# Reading a nanobody interface on 3-methyl-2-oxobutanoate hydroxymethyltransferase

The surface this nanobody covers is made mostly of β-strands, with hydrophobic side chains lying beside a pair of aspartates and loops around the rim. It belongs to 3-methyl-2-oxobutanoate hydroxymethyltransferase from unclassified Caudoviricetes, and the sequence may be one domain of that protein.

Target: MLTQGAKLIESHHQRKSQEKLVEKLHNALDYNVIETSPSGLDGEDLIIKLNLNSPKDLTPNNLSKLANEVMVNNLGAQNYTILVYDSNRPENLLAVIDIPKNSKITFDIIN

Starting nanobody (VHH, 124 residues): EVQLLESGGGEVQPGGSLRLSCAASGFTFSDYDMSWYRQAPGKQREWVSIITANGSAFYAESVKGRFTISRDNAKNTLYLQMSSLRAEDTAVYYCARVKTRIVGDTGLDDHPYWGQGTLVTVKP

Predicted starting complex, target first:
Amino acid sequence: MLTQGAKLIESHHQRKSQEKLVEKLHNALDYNVIETSPSGLDGEDLIIKLNLNSPKDLTPNNLSKLANEVMVNNLGAQNYTILVYDSNRPENLLAVIDIPKNSKITFDIIN
Amino acid sequence: EVQLLESGGGEVQPGGSLRLSCAASGFTFSDYDMSWYRQAPGKQREWVSIITANGSAFYAESVKGRFTISRDNAKNTLYLQMSSLRAEDTAVYYCARVKTRIVGDTGLDDHPYWGQGTLVTVKP
């Protein structure tokens, strides 16, 4: 029994959009998607956990490109949070990106 | 002028609890992600937790389930509730407004700001 308000209707369109995003992130930007998880009220938000293979590529320009790729692929969430981890040290959080529906996209570099 | 002032540190027994506070001024607090860091003697500063402007919280693995970050935007205050404290949690804890940048802007407020720190000692 699927329970607990965190479940949104999973559609073919959302799954296809996620698959397209995963492919783009891997091939174009060198990220691996670890996990996507619903969050927030009734699961309307999305948390995306990624590994970055080359930590030296953690730059403001590259984080902006990552944020824009997530936004334009329209996964159907209201707000997105992207967590970027080091693939060589998977417990090591490198950056947090916020993509709110109605506000500026921001990021923080954790060091 | 950005100012961050930590308080609430002290000595505690293992298994005990403390609540740290960080009073912020000189900027629009609600616009920024806020973080806690700590530095134990002889170690590099390490990230502990972050709370986003939208209120989402994330934790280092070593403190998950024991520490809770929160913010009160009306009071311009960041909190860290620490419980089940262990000897390895002994450190100076720093409130930080880390490098929050807006996608698409150049030369944005890129300067990290730190408080003076507050010492937490968990007795052996």

All structures and binding effects described here are computed, and none is measured. Numbering runs sequentially along each chain, without an antibody scheme. Substitutions are always in the binder, and each design is built on and compared with the baseline, the best design so far.

## The CDRs across the target's strands

Design 1 is F58->D/V98->Y. In CDR2, F58 rests on target T81 and L83, while V98 in CDR3 lies against target D108. The pair is predicted to be unfavorable for binding. No reliable pose emerges, so the cost of putting a charge on a largely nonpolar patch is only an inference.

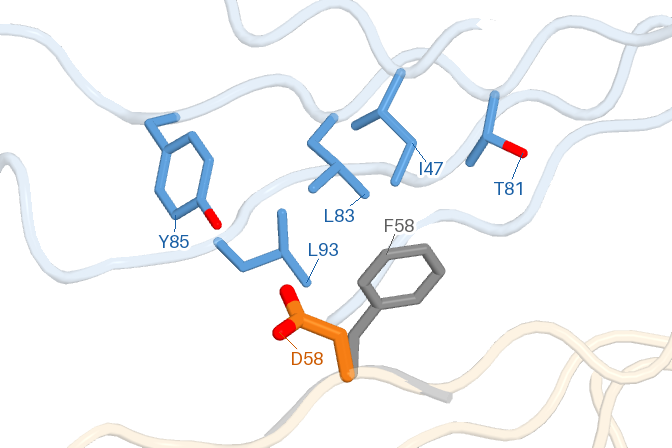
F58->D overlaid on the earlier pose near target I47, T81 and L83, with the old side chain gray, the new one orange and target residues blue. Dashes in these pictures mark polar contacts in a single prediction; the text goes by what most predictions agree on, which may be fewer bonds.

Design 2 is D33->E/R101->G. Binder D33 sits near the like charges of target D98 and D108. Binder R101 touches target P60 and F107 and pairs with the F107 backbone. The predicted advantage goes to the baseline. The variant cannot be placed confidently, but glutamate keeps the negative charge and glycine may loosen CDR3.

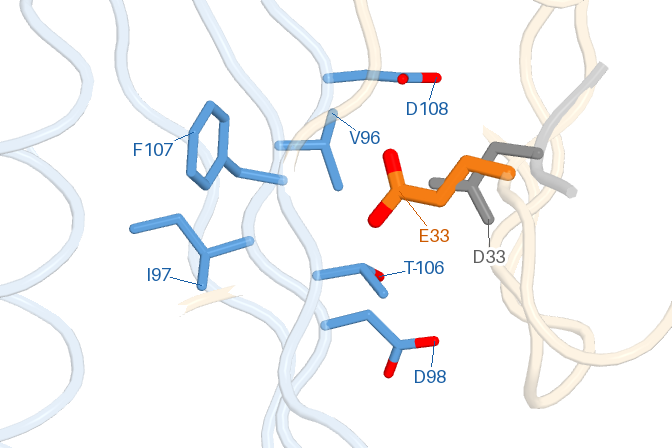
D33->E beside target D98 and D108.

Design 3, V98->Y/V103->W, enlarges two valines. The first touches target D108, and the second meets target S64, I105 and F107, with a backbone bond to I105. Carrying both, the binder is expected to attach less firmly. Its pose is uncertain, and either ring might crowd the interface.

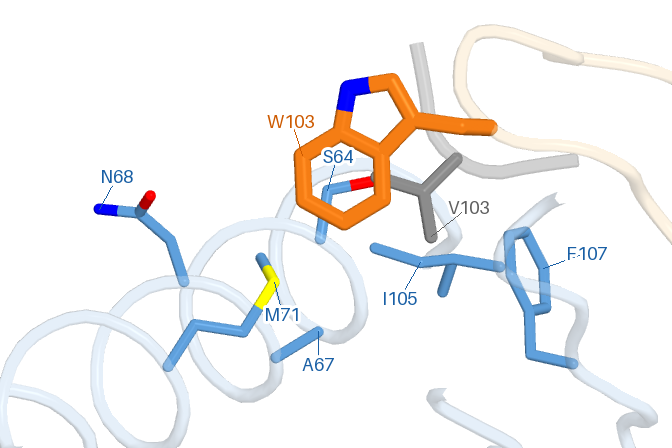
V103->W among target S64, I105 and F107.

Design 4 is I50->S/R101->Y. Binder I50 lies on target V96 and D108, and binder R101 on target P60 and F107. The combination is computed to be unfavorable for binding, with no dependable structure to explain why.

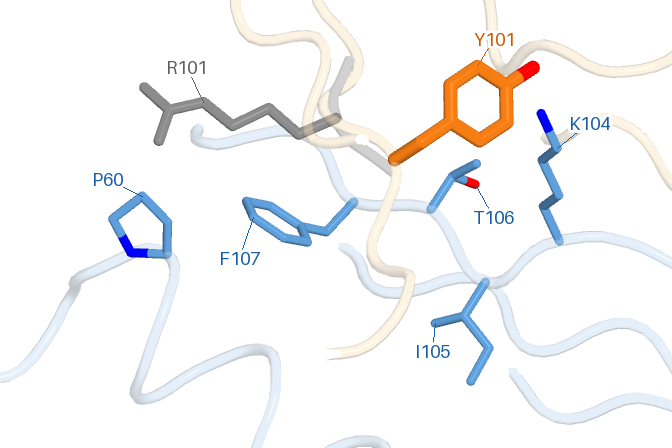
R101->Y near target P60 and F107.

Design 5, F58->W/T100->N, changes the ring on target T81 and L83 and the threonine that hydrogen-bonds to target D108. The baseline has the edge in predicted binding and remains the starting sequence. Without a trustworthy pose, neither substitution can be singled out.

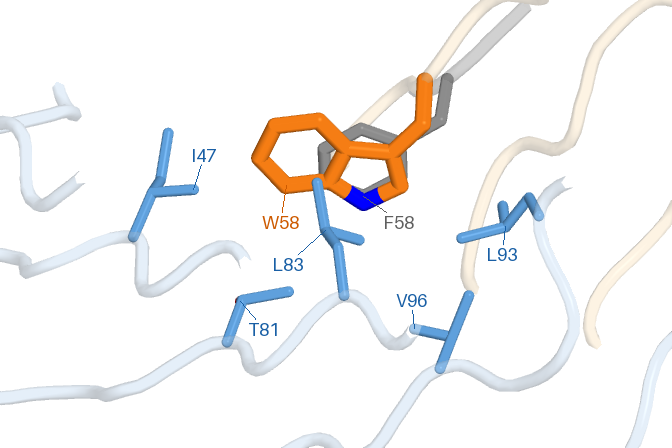
F58->W beside target I47, T81 and L83.

## CDR2, CDR3 and the target's aspartates

Design 6 is T52->L/S56->K. Binder T52 only grazes target V96 and D98, and binder S56 scarcely reaches target T81. With this pair, the binder is predicted to attach more firmly, and both substitutions enter the baseline. Target D98 now meets three binder residues: L52 lies against it, K56 forms a salt bridge and N54 adds a hydrogen bond. Complementing this charge probably helps, although the two substitutions are not tested separately.

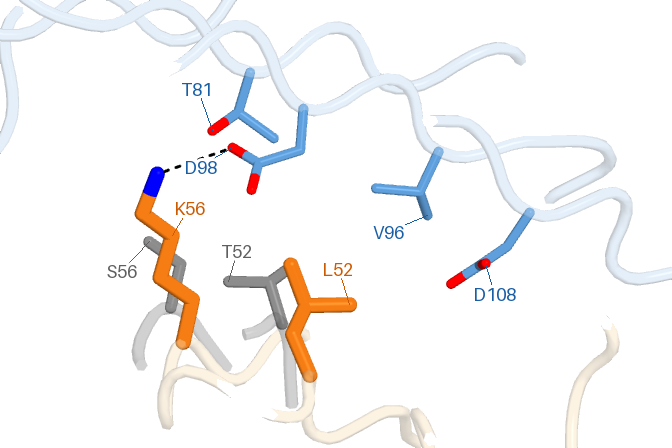
T52->L/S56->K with target T81, V96, D98 and D108.

Design 7, L52->V/F58->I, shrinks the leucine on target D98 and the ring on target I47, T81 and L83. The change is modelled as unfavorable for binding. Binder V52 hardly reaches the target, I58 keeps only target L83, and the K56 salt bridge disappears. The shorter branched side chains seem to cover this surface poorly.

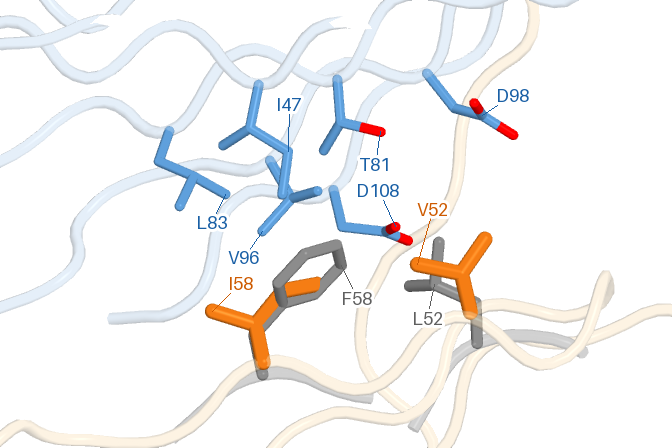
L52->V/F58->I with target I47, T81, L83 and D98.

Design 8 is T100->S, at a residue that touches target T106 and D108 and hydrogen-bonds to the latter. Predicted binding is about a tie, so threonine stays. Serine keeps the hydrogen bond and loses the packing, suggesting that the methyl group adds little in this pose.

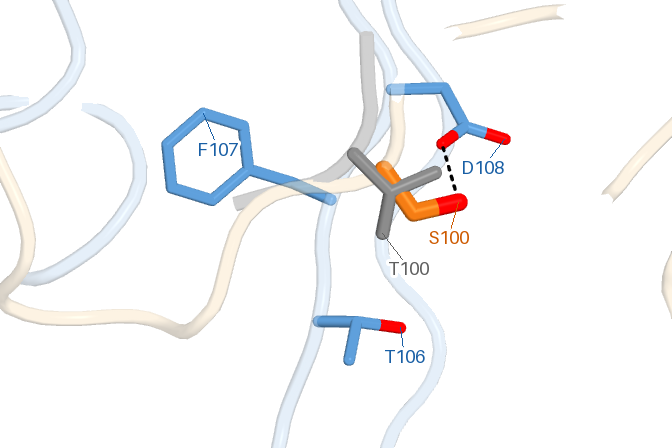
T100->S near target T106, F107 and D108.

Design 9 is K56->I/I102->Y. Binder K56 pairs with target D98, and binder I102 leans on target K104. This variant is expected to attach less firmly. Binder Y102 reaches both K104 and T106 of the target, but I56 finds no lasting partner and binder N54 loses its bond to target D98. Losing the polar contacts around that aspartate is a plausible cause.

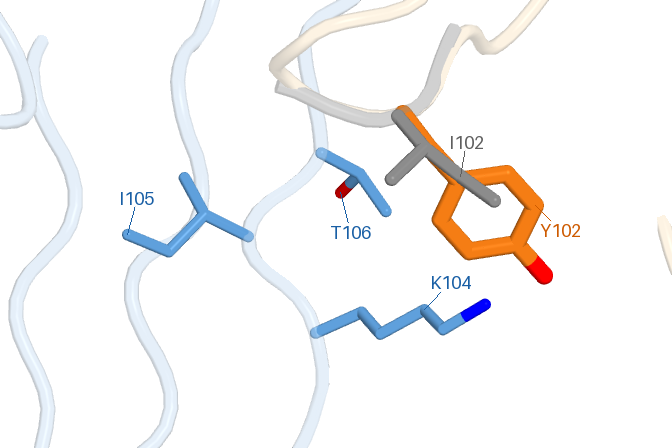
I102->Y beside target K104, I105 and T106.

## The target's terminal strand and its neighbors

Design 10, G107->Q, changes a CDR3 glycine with no persistent target contact. It is predicted to be favorable for binding and is carried forward. The glutamine has no steady contact either, yet the loop rearranges. Binder K99 and T100 form backbone hydrogen bonds with target I109, and K99 touches target N111, while T100 gives up its packing on target T106 and its bond to D108. Replacing a flexible glycine may favor this strand pairing, but no direct contact explains the result.

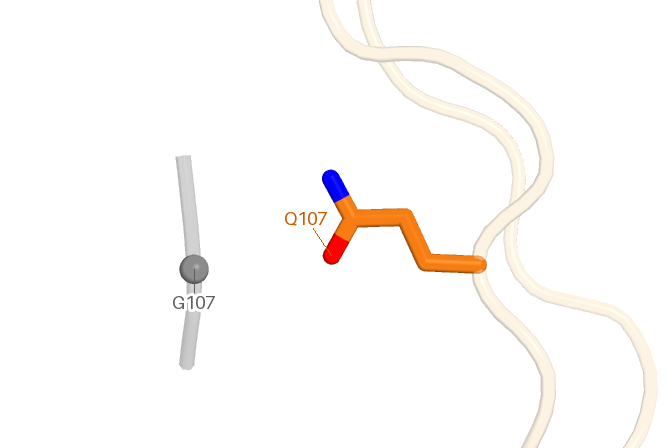
G107->Q, with the old binder laid onto the new pose and no target residue close enough to draw.

Design 11 is L52->R, where the leucine now rests on target V96 and D98. The predicted advantage lies with the baseline, by a wide margin. Arginine forms salt bridges with target D98 and D108, but binder N54 and K56 lose their hydrogen bonds to target D98 and T81, respectively. The long side chain may disturb its neighbors, so additional salt bridges need not bring a net gain.

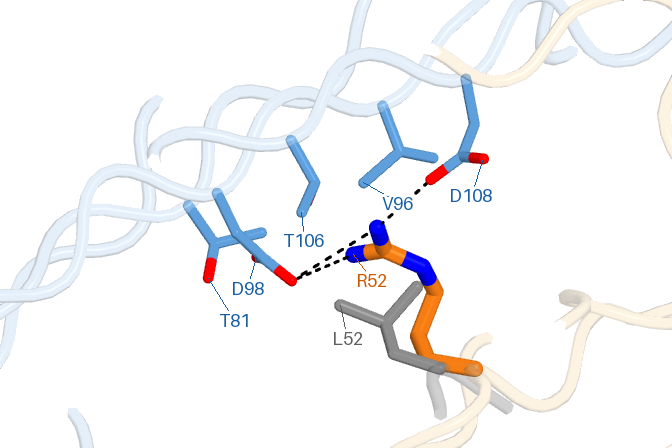
L52->R among target V96, D98 and D108.

Design 12 is I102->Y/G104->A. In the current pose, binder I102 contacts target P60 and F107 and pairs with the F107 backbone, while binder G104 pairs with the backbone of target I105. With these changes, the binder is predicted to attach far less firmly. The tyrosine moves to target K104 and T106, the alanine only brushes target S64, and the backbone bonds to target I105, F107 and I109 vanish. The strand pairing appears to come apart, and either substitution could be responsible.

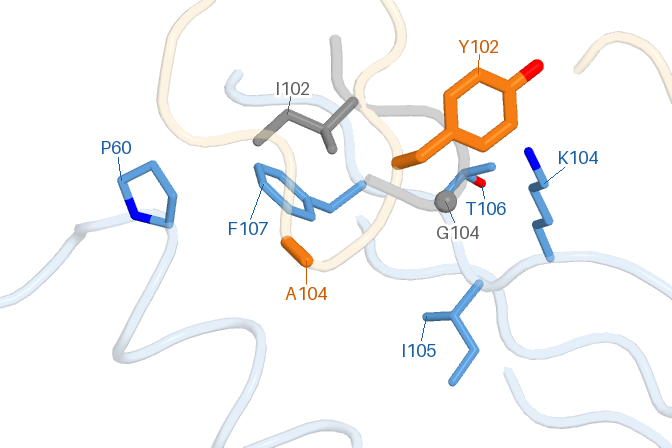
I102->Y/G104->A with target P60 and K104 through F107.

Design 13 is S35->I/K99->R. Binder S35 in CDR1 has no stable target contact, whereas binder K99 bonds to the backbone of target I109 and touches N111. The pair is computed to be favorable for binding and joins the baseline. Binder I35 reaches target I110, R99 keeps the backbone bond but leaves N111, and framework W47 gains contact with target Y85. Added hydrophobic packing is a reasonable explanation, though neither substitution is isolated.

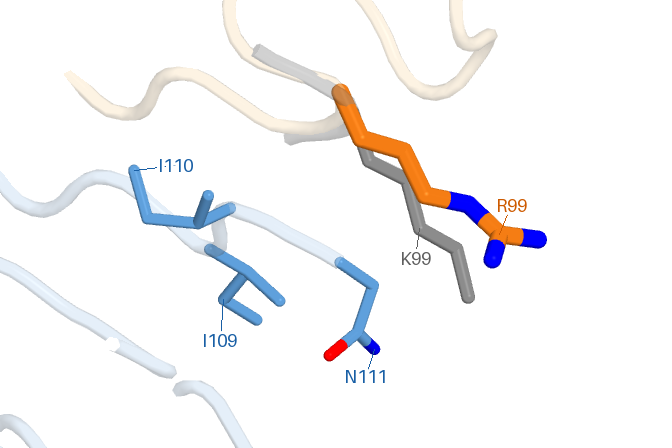
K99->R beside target I109, I110 and N111.

## The sheet face and the middle of CDR3

Design 14, F58->L, replaces the ring spanning target I47, T81 and L83. Predicted binding strongly favors the baseline. Leucine retains only target T81, binder L52 leaves target V96, and framework R45 loses its backbone hydrogen bond to target R89. This single substitution suggests that the broad ring helps seat the whole binder.

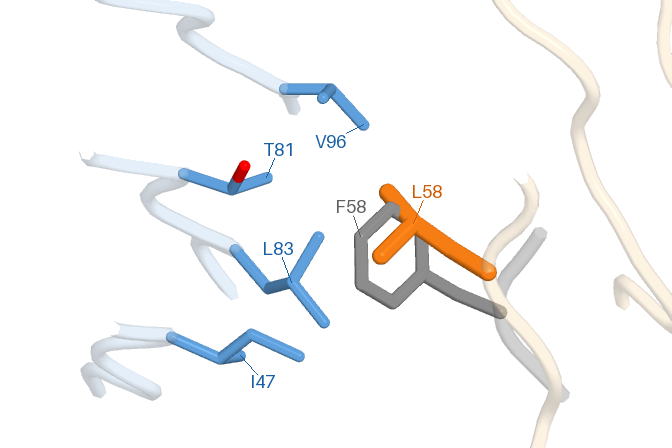
F58->L with target I47, T81, L83 and V96.

Design 15 is K56->S/T100->K. Binder K56 bonds to target T81 and D98, and binder T100 lies against target I109 and pairs with its backbone. The variant is expected to hold less firmly. Serine makes no steady contact, the new lysine shifts to target T106, and binder L52 loses its packing. Binder R101 gains a backbone bond to target F107, which apparently does not offset these losses.

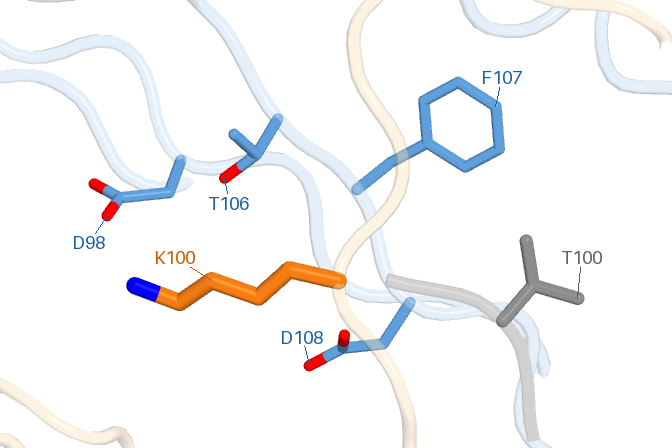
T100->K, with the old binder laid onto the new pose, near target D98, T106, F107 and D108.

Design 16 is F58->Y/R101->K. Binder F58 covers target I47, T81 and L83, while binder R101 touches target T106 and forms a salt bridge with D108. The pair is predicted to be strongly unfavorable for binding. Tyrosine keeps the ring's contacts and adds a hydrogen bond to target T81, but lysine only skims target F107 and D108. The lost salt bridge is a likely contributor, although a cost from the added hydroxyl cannot be excluded.

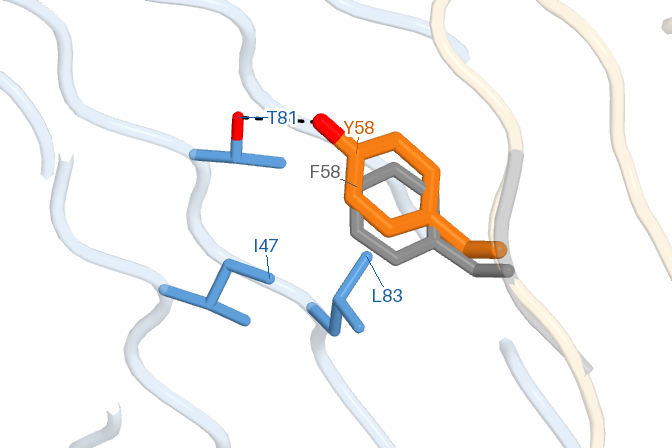
F58->Y beside target I47, T81 and L83.

## The whole interface

The best overall is design 13, carrying S35->I/T52->L/S56->K/K99->R/G107->Q. Its predicted binding is far better than that of the start, and its interface is modelled with moderate confidence.

Final nanobody: EVQLLESGGGEVQPGGSLRLSCAASGFTFSDYDMIWYRQAPGKQREWVSIILANGKAFYAESVKGRFTISRDNAKNTLYLQMSSLRAEDTAVYYCARVRTRIVGDTQLDDHPYWGQGTLVTVKP

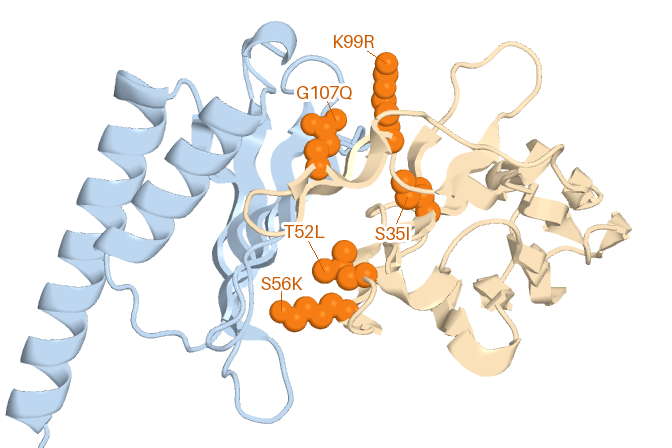
The final complex, with the target pale blue, the binder pale orange and side chains that differ from the start as orange spheres.

In CDR2, the predictions favor phenylalanine at 58 over target I47, T81 and L83, and a group of leucine at 52, asparagine at 54 and lysine at 56 around target D98. The favored design also puts hydrophobic binder I35 on target I110, and framework W47 on target Y85 and L93.

In CDR3, they favor backbone pairing with target I105, F107 and I109, supplied by binder G104, I102, R99 and T100. Binder R101 offers a positive charge to target D108, and glutamine at binder 107 seems to help indirectly.

The predictions argue most directly against leucine at binder 58 and arginine at 52. With less certainty, because the substitutions come in pairs, they also discourage other replacements of binder F58, removing K56 or R101, and placing large aromatic rings at binder 98, 102 or 103.